Reading a nanobody interface with a ubiquitin-like domain

The nanobody in this study covers the beta-sheet face of a ubiquitin-like domain-containing protein from Rhynchospora, along with the neighbouring loops. This surface has a hydrophobic centre and a rim of basic and polar side chains. The target sequence may represent just one domain of the protein.

Target: MKIFVKTLYGKVLEFESTDTETIAHIKAKVHDKEDIPPDQQRFIFRGVQLQDDMTIADYGIPNESTIILVLRLQGGGPGE

Starting binder: QVQLVESGGGLVQAGGSLRLSCAASGSSVSGVVNGWYRQAPGKQRELVAAIYDDDEIEYADSVKGRFTLSRDNAKNTVYLQMNSLKPEDTAVYYCNVISLDQYWGQGTQVTVSS

In silico complex, binder last:
């Protein structure tokens, strides 16, 4: 199946996936393509955040669905 | 059709306060992701504050303790209370809503004079 991840700037990433794939693993694929650490990634689908230890099947995400990527505000050290 | 309308921007002296409003129509703000972003001239848009579907609120480090995000579900409106404003807060402020898709307002200018 295909899953799309769309950034707030409109960039769309395409991934081949299965319904047993975890959200964490999809975030790792985004990290490989975009160099965004998985702990900074929020996945939003139908207005709800997706949890890392859940699967595509757990959320009932259809084939060719689009997930919205929002970046976390990570507490940086002083000077960030 | 979803529309977001920001208001409450303007010119203010350093140390002053403004309250920004983002009135939504066509989509509820309740139980979904809302954010405030800002963009200064020649700079990239940055996240200022966000509230998530579980009511978690995040603030950028540069605004913590000065800005407060809230939402009024009955009025379908999100607010950003900005206190102790600094010239560095000068930017166009945008709200967004992420529900079935991502939606953006037109922006409201905030200018903080020294």
């Amino acid at each position: 199946m295909k899953i799309f991840v769309k950034t707030l700037y409109g960039k769309v990433l395409e991934f081949e996936s299965t319904d047993t794939e975890t959200i964490a693993h999809i975030k790792a694929k985004v990290h490989d393509k975009e160099d965004i650490p998985p702990d900074q990634q929020r996945f939003i689908f139908r207005g709800v955040q997706l949890q890392d230890d859940m699967t595509i099947a757990d959320y009932g995400i259809p084939n060719e669905s689009t997930i919205i990527l929002v970046l976390r505000l990570q507490g940086g050290g002083p000077g960030e | 059709q979803v529309q977001l309308v920001e208001s409450g921007g303007g010119l203010v002296q350093a140390g002053g306060s403004l309250r920004l409003s983002c009135a939504a129509s066509g989509s509820s703000v309740s139980g979904v992701v809302n954010g405030w972003y800002r963009q200064a001239p020649g700079k990239q848009r940055e996240l200022v504050a966000a509230i998530y579907d579980d009511d978690e609120i995040e603030y950028a480090d540069s605004v913590k303790g000065r800005f407060t995000l809230s939402r009024d579900n009955a009025k379908n409106t999100v607010y950003l209370q900005m206190n102790s404003l600094k010239p560095e807060d000068t930017a166009v402020y945008y709200c967004n809503v992420i529900s079935l898709d991502q939606y953006w307002g037109q922006g409201t200018q905030v200018t903080v004079s020294s």

Residues are numbered sequentially along each chain, without an antibody numbering scheme. The target's hydrophobic centre consists of Leu8, Ile44, Ile68 and Val70, and around it lie Lys6, Tyr9, Arg42, the Arg46–Gly47 turn, Gln49, Arg72 and Leu73. The binder meets them with its three variable loops (CDR1, CDR2 and CDR3) and part of its framework.

All structures and binding effects described here come from computation and would need testing at the bench. Each mutant is made from, and compared with, the reference: the best design so far, initially the starting binder.

Problem 1. What happens when Y52D/E58D places two aspartates in the binder's CDR2?

Solution. The modelled interaction gets weaker. In the reference, binder Tyr52 hydrogen-bonds to target Arg42 and lies against it and Gln49, while binder Glu58 forms a salt bridge with Arg42 and a hydrogen bond to the target's Leu73 backbone. The mutant cannot be placed reliably. Aspartate has a suitable charge for arginine, but may lack the reach and surface of the original residues.

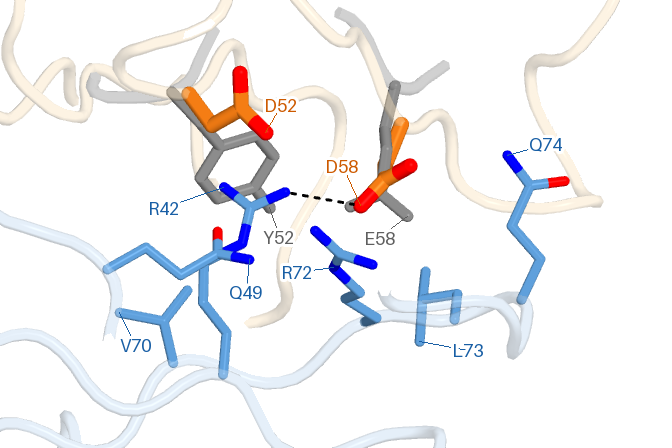
Y52D/E58D near target Arg42, Gln49 and Leu73, with old side chains in gray, new ones in orange and target residues in blue. These views use one predicted model apiece and draw its polar contacts as dashes; the text counts only contacts that most of the models share.

Problem 2. How does the binder fare with Y52N/S99D, in CDR2 and CDR3?

Solution. The pair is predicted to be strongly deleterious. It removes the ring that rests on target Arg42 and alters binder Ser99, whose backbone hydrogen-bonds to that of target Gly47. No dependable binding geometry emerges, and the two effects cannot be separated.

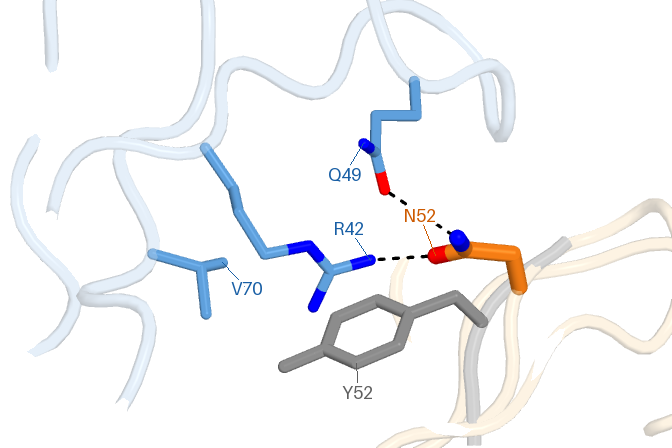
Y52N beside target Arg42, Gln49 and Val70.

Problem 3. S28T/D53G/Q102N changes one residue in each CDR. What follows?

Solution. The modelled interaction gets stronger, and this mutant becomes the reference. Binder position 28 makes no lasting contact in either form, and Gly53 gives up the contacts of Asp53 with target Val48 and Gln49. The shorter amide of binder Asn102 hydrogen-bonds to the target backbone at Leu8 instead of Thr7, and touches Ile68 as well as Leu8.

CDR2 also adjusts. Binder Tyr52 trades its Arg42 hydrogen bond and Gln49 contact for contact with target Val70, while binder Glu56 gains a hydrogen bond to target Gln49 and a salt bridge to Arg72. Either loop could account for the gain.

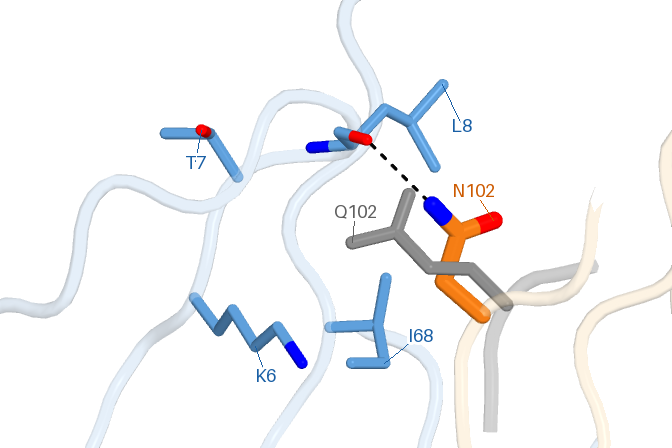
Q102N among target Lys6, Thr7, Leu8 and Ile68.

Problem 4. What does E56W do in CDR2?

Solution. It makes the modelled interaction much weaker. Binder Glu56 pairs with target Arg42 and Arg72 and hydrogen-bonds to Gln49, whereas the tryptophan mutant has no well-defined placement. A bulky, neutral ring presumably cannot stand in for a carboxylate on this positive rim.

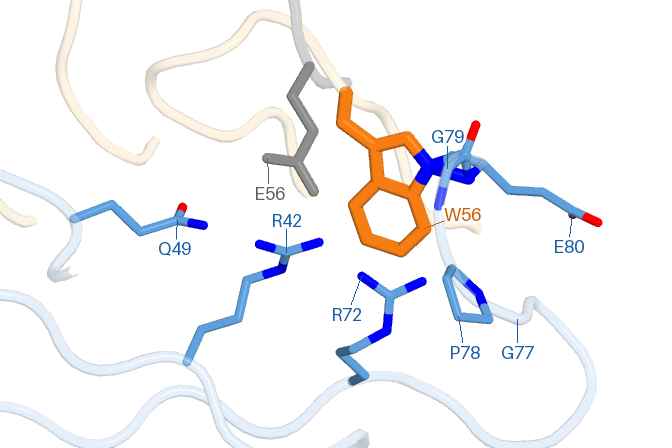
E56W with target Arg42, Gln49, Arg72 and the C-terminal tail.

Problem 5. What is the effect of Y59R/L100D, which puts a positive charge in CDR2 and a negative one in CDR3?

Solution. The pair is predicted to be beneficial, and both substitutions enter the reference. Binder residue 59 only grazes target Leu73, before and after. Binder Leu100 brushes target Arg46, and Asp100 has no persistent partner. An acid may suit the basic surroundings, but direct contacts do not explain the gain.

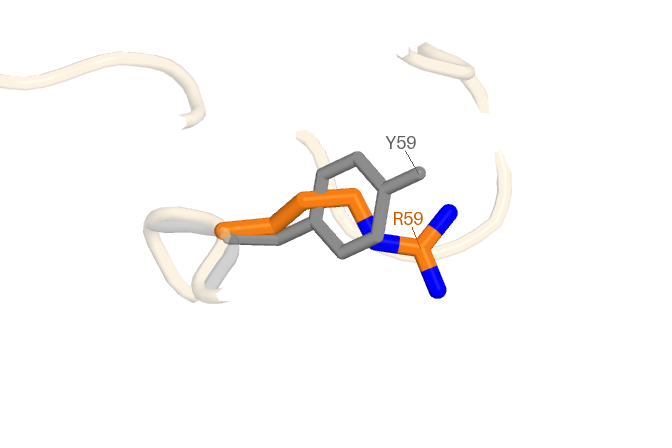
Y59R, with no target residue near enough to be drawn.

Problem 6. E56S/N102Q shortens a CDR2 side chain and restores the starting glutamine in CDR3. How does it compare?

Solution. The modelled interaction becomes far weaker. Binder Ser56 loses the glutamate's links to target Arg42 and Gln49, and binder Tyr52 leaves target Val70. Binder Gln102 still touches target Leu8 and recovers its bond to the Thr7 backbone. The missing acid is a likely cause, although the reversion may contribute.

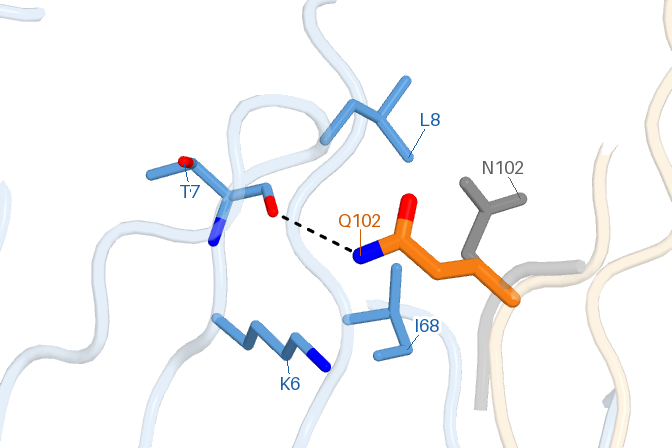
N102Q next to target Thr7, Leu8 and Ile68.

Problem 7. What comes of V33H/R59Y, in CDR1 and CDR2?

Solution. A strongly deleterious effect is predicted. Binder His33 stays against target Ile44 but lacks the backbone hydrogen bond that Val33 makes with target Gly47, while residue 59 remains peripheral. Binder Tyr52 and Glu56 also lose hold of target Val70 and Gln49, respectively. The larger histidine may shift the binder, but its effect is not isolated.

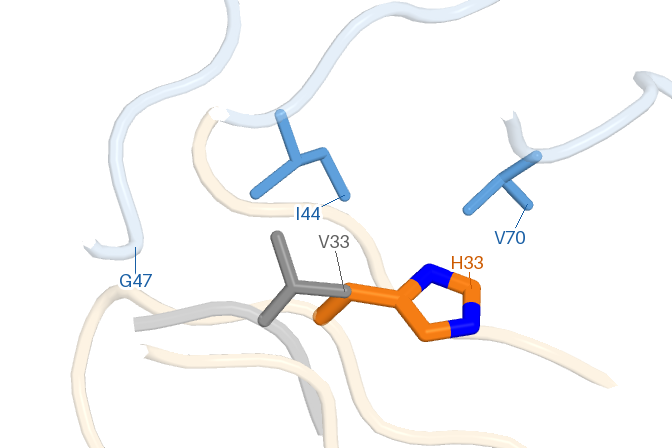
V33H facing target Ile44, Gly47 and Val70.

Problem 8. How does the interface respond to G31R/E56D/I98G, spread over the three CDRs?

Solution. The modelled interaction weakens greatly, and the binding arrangement becomes uncertain. In the reference, binder Gly31 skims target Gly47, Glu56 reaches target Arg42 and Gln49, and Ile98 covers target Ile44 and Ile68. Stripping away that hydrophobic cover, shortening the acid and adding a large arginine could each be costly.

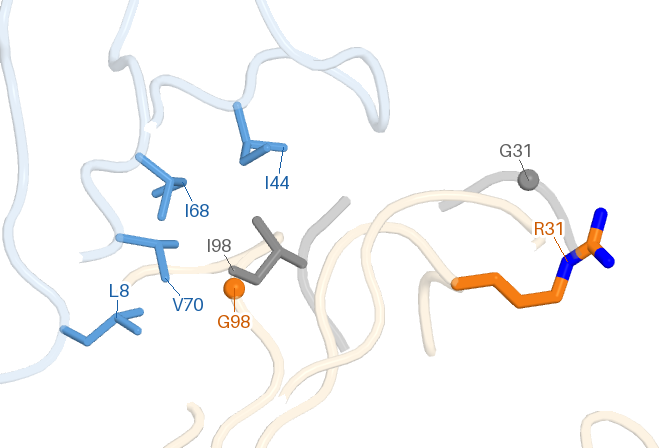
G31R/I98G, shown with target Leu8, Ile44, Ile68 and Val70.

Problem 9. What does the CDR2 substitution Y52V do by itself?

Solution. It is predicted to be strongly deleterious. Binder Tyr52 spans target Arg42 and Val70, and with valine there is no trustworthy model of the complex. Hydrophobic character alone seems insufficient, perhaps because a short, branched side chain cannot reach both partners.

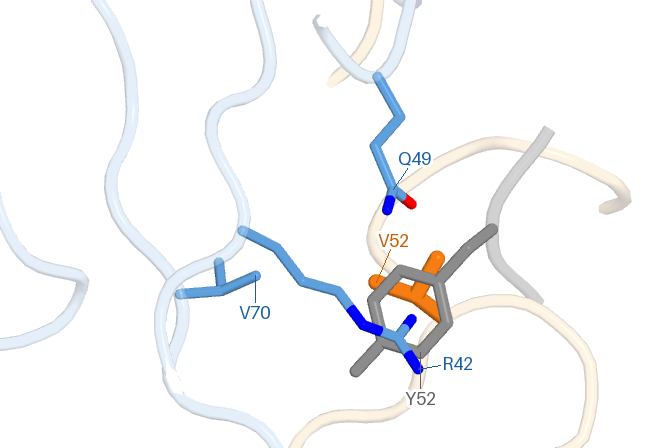
Y52V near target Arg42, Gln49 and Val70.

Problem 10. What results from Y52E/S99E/D101W, which redistributes acids in CDR2 and CDR3?

Solution. The modelled interaction is much weaker, with no reliable placement of the binder. The mutant removes the ring of binder Tyr52, changes Ser99 beside target Gly47, and takes away the carboxylate with which binder Asp101 pairs with target Lys6. Any of these might matter.

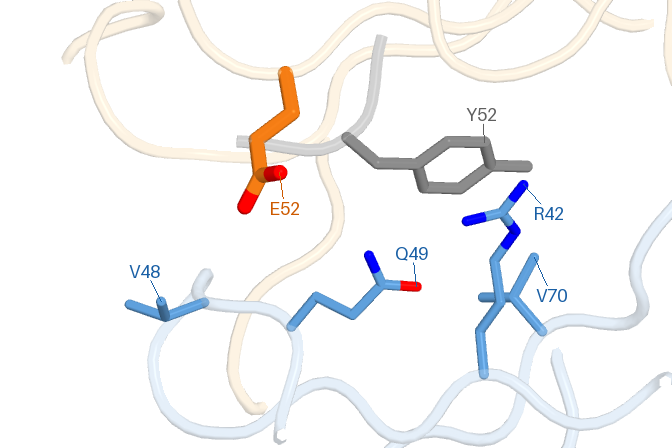
Y52E, overlaid on the reference pose, with target Arg42, Val48, Gln49 and Val70.

Problem 11. V33T exchanges a methyl group for a hydroxyl in CDR1. What is the outcome?

Solution. The substitution is predicted to be neutral, so the reference keeps Val33. Binder Thr33 loses contact with target Ile44, but retains the backbone bond to target Gly47 and adds a side-chain hydrogen bond to the same backbone. The polar gain plausibly offsets the hydrophobic loss in a residue of similar shape.

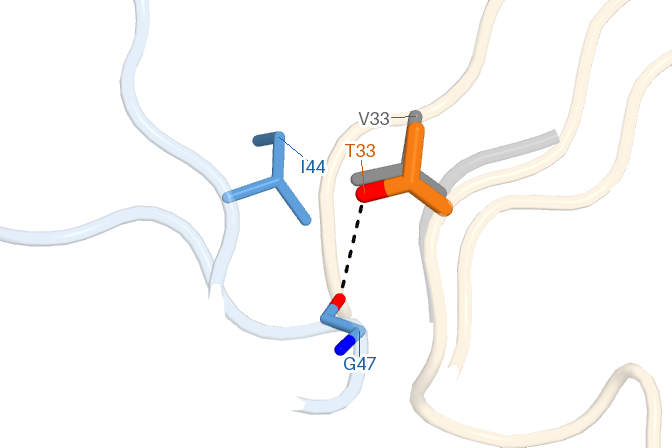
V33T beside target Ile44 and Gly47.

Problem 12. What happens with Y52E alone?

Solution. The modelled interaction gets much weaker. Binder Glu52 forms a salt bridge with target Arg42, but the ring's contacts with Arg42 and Val70 disappear, and binder Glu56 loses both Arg42 and target Gln49. The new acid appears to displace an existing one, which shows why a salt bridge must be judged together with its neighbours.

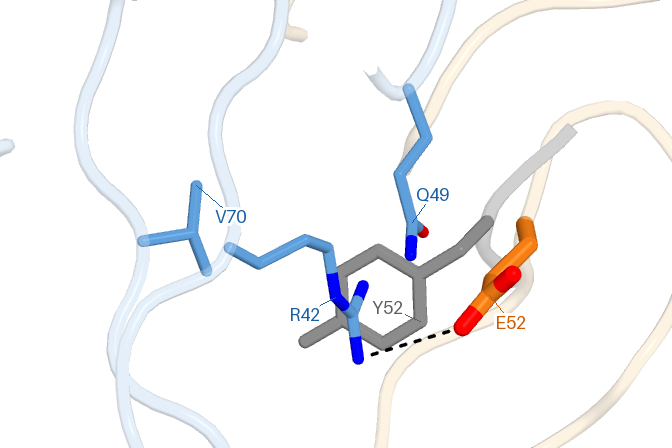
Y52E alongside target Arg42, Gln49 and Val70.

Problem 13. How does G31H/E56T/I98F, with a substitution in each CDR, perform?

Solution. The combination is predicted to be highly deleterious, and its contacts cannot be assigned with confidence. Binder Thr56 has no charge to offer target Arg42. Binder Phe98 may fit over target Ile44 and Ile68 less well than isoleucine, and His31 adds bulk near target Gly47. Their individual shares are unknown.

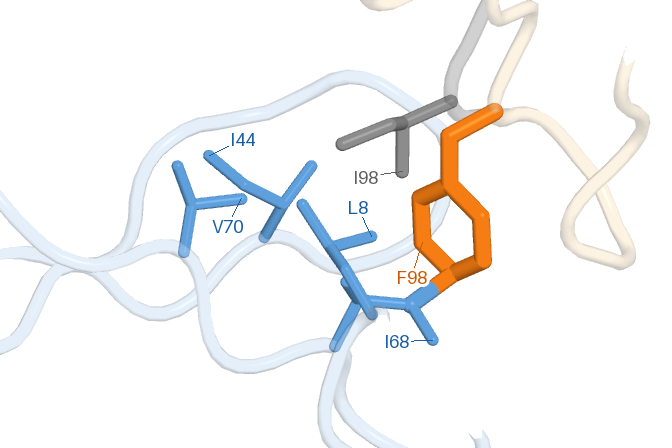
I98F with target Leu8, Ile44, Ile68 and Val70.

Problem 14. What follows when E56A/D101N neutralizes an acid in both CDR2 and CDR3?

Solution. A far weaker modelled interaction results. Binder Ala56 no longer engages target Arg42 or Gln49, and Asn101 keeps only a glancing contact with target Lys6 in place of a salt bridge. Binder Glu58 picks up target Arg72 but releases the Leu73 backbone, and binder Tyr52 loses target Val70. The new charge pair apparently cannot make up for these losses.

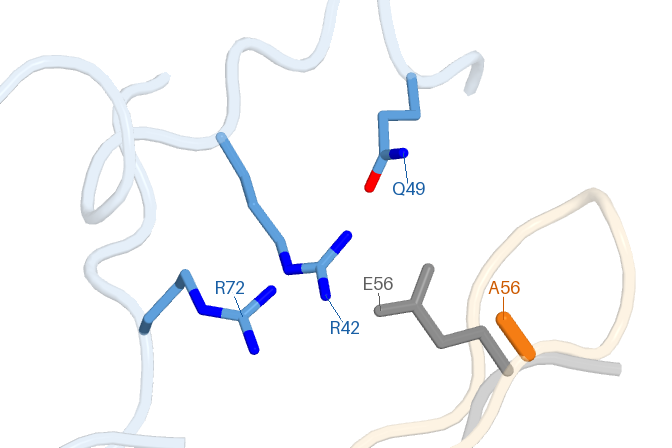
E56A near target Arg42, Gln49 and Arg72.

Problem 15. What is the effect of Y52L/E58S within CDR2?

Solution. It is predicted to be strongly deleterious, leaving the binder's position unresolved. Leucine lacks the flat face that binder Tyr52 offers target Arg42 and Val70. Serine lacks the charge and length with which binder Glu58 reaches target Arg42, Arg72 and Leu73. Both losses probably count.

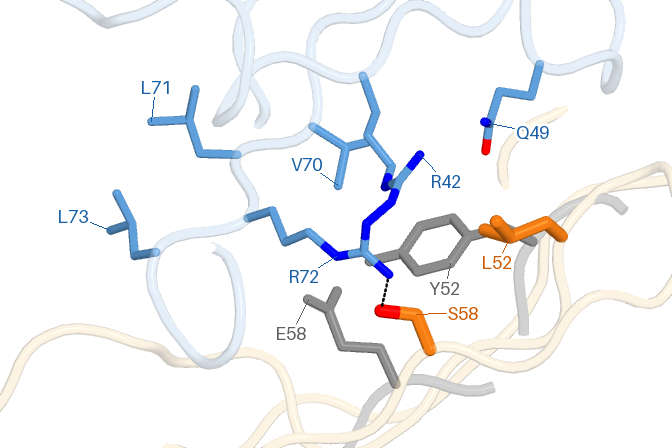
Y52L/E58S with target Arg42, Val70, Arg72 and Leu73.

Problem 16. V32N puts an amide in CDR1. How does it fare?

Solution. The modelled interaction strengthens, and Asn32 joins the reference. Binder Val32 rests against target Gly47, whereas asparagine makes only light contact with target Arg46 and Gly47. A polar residue may be more comfortable at this edge, but the contacts offer no clear explanation.

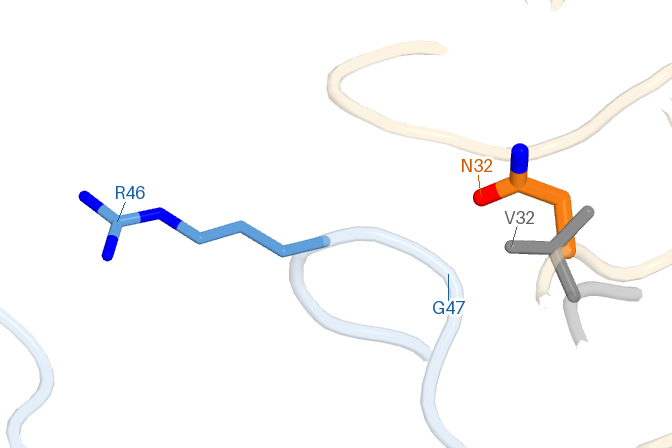
V32N beside target Arg46 and Gly47.

Problem 17. What does Y52F/S99Y/D100L do across CDR2 and CDR3?

Solution. It greatly weakens the modelled interaction. Binder Phe52 preserves the contacts with target Arg42 and Val70. Binder Tyr99 keeps the backbone bond to target Gly47 and leans on Arg46, which residue 100 only brushes in either form. Farther away, binder Trp104 loses a hydrogen bond to the target's Leu8 backbone. These modest changes do not identify the cause.

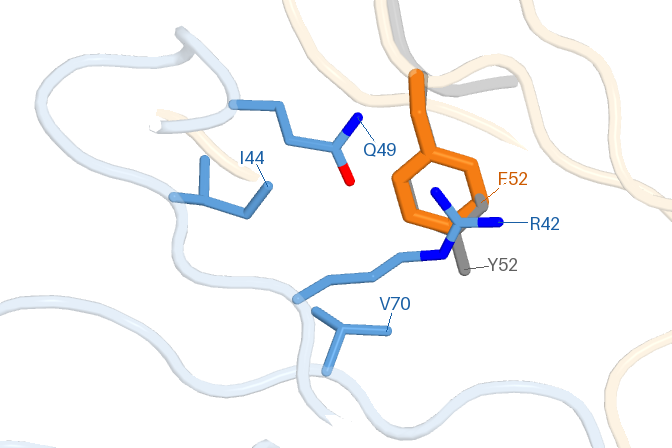
Y52F among target Arg42, Ile44, Gln49 and Val70.

Problem 18. How does V33T/E56G/R59Y, in CDR1 and CDR2, compare with the reference?

Solution. The prediction is strongly deleterious. Binder Thr33 exchanges target Ile44 for hydrogen bonds to Gly47, and binder Asn32 settles against that glycine. Binder Gly56 loses target Arg42 and Gln49, Tyr59 has no stable contact, and Tyr52 trades target Val70 for a hydrogen bond to Arg42. Since V33T alone is neutral in an earlier reference, suspicion falls on the lost glutamate, though R59Y may contribute.

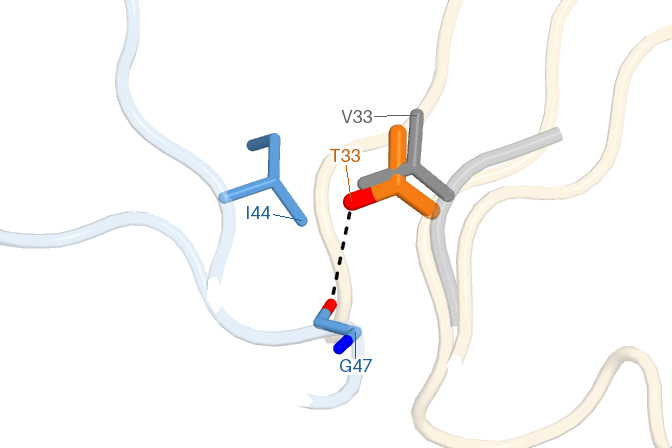
V33T with target Ile44 and Gly47.

Problem 19. What does S99Y do on its own in CDR3?

Solution. The modelled interaction gets much weaker. Binder Tyr99 retains the backbone bond to target Gly47, adds one to Arg46 and lies against both, so lost contacts do not explain the result. The ring may strain the loop. This substitution could also account for the outcome of Y52F/S99Y/D100L, leaving the effect of Y52F open.

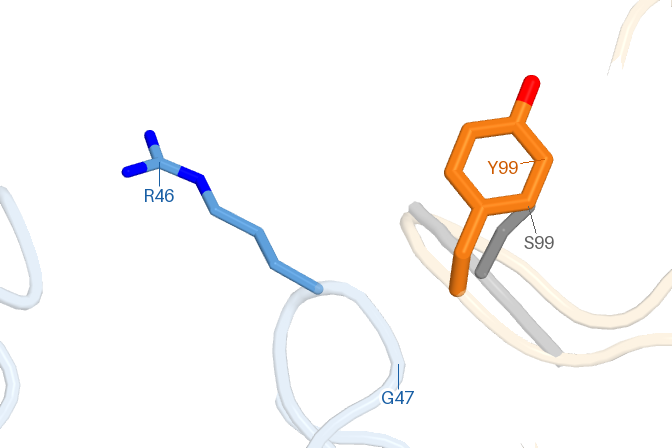
S99Y next to target Arg46 and Gly47.

The best design overall is the mutant from Problem 16, which carries S28T/V32N/D53G/Y59R/L100D/Q102N relative to the start. Its modelled interaction is much stronger than that of the starting binder, and its interface is predicted with confidence.

Final binder: QVQLVESGGGLVQAGGSLRLSCAASGSTVSGNVNGWYRQAPGKQRELVAAIYGDDEIERADSVKGRFTLSRDNAKNTVYLQMNSLKPEDTAVYYCNVISDDNYWGQGTQVTVSS

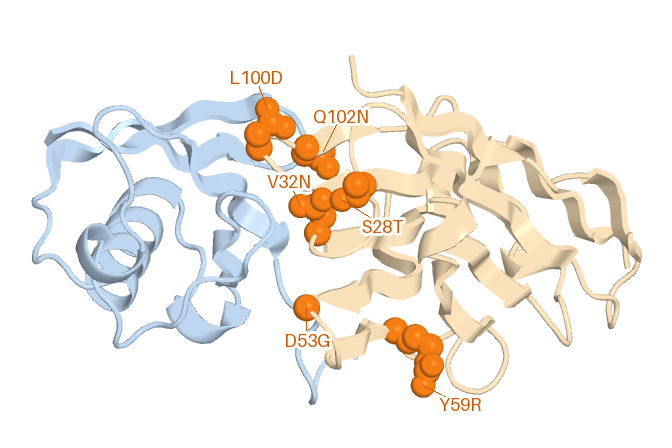
The whole final complex, with the target in pale blue, the binder in pale orange and side chains that differ from the start as orange spheres.

The predictions favor a binder that covers the target's hydrophobic centre and meets its basic rim with well-placed acids. Binder Val33, Tyr37 and Ile98 together cover target Leu8, Ile44 and Ile68. Binder Asn102 and Trp104 hydrogen-bond to the Leu8 backbone, while framework Arg45 and Leu47 rest on target Tyr9 and Leu73. On the rim, binder Glu56 and Glu58 pair with target Arg42, and binder Asp101 with target Lys6.

Single substitutions give the firmest guidance. They favor an aromatic ring at binder position 52, glutamate at 56, a small residue such as serine at 99, valine or threonine at 33, and asparagine over valine at 32. Support for Glu58, Ile98 and Asp101 comes only from contacts and combined substitutions. The predictions argue against replacing the ring at 52 with an aliphatic or acidic side chain, removing the glutamate at 56, or putting a large ring at 99. They favor keeping this core and varying its edges, where a stronger modelled interaction need not come with more contacts.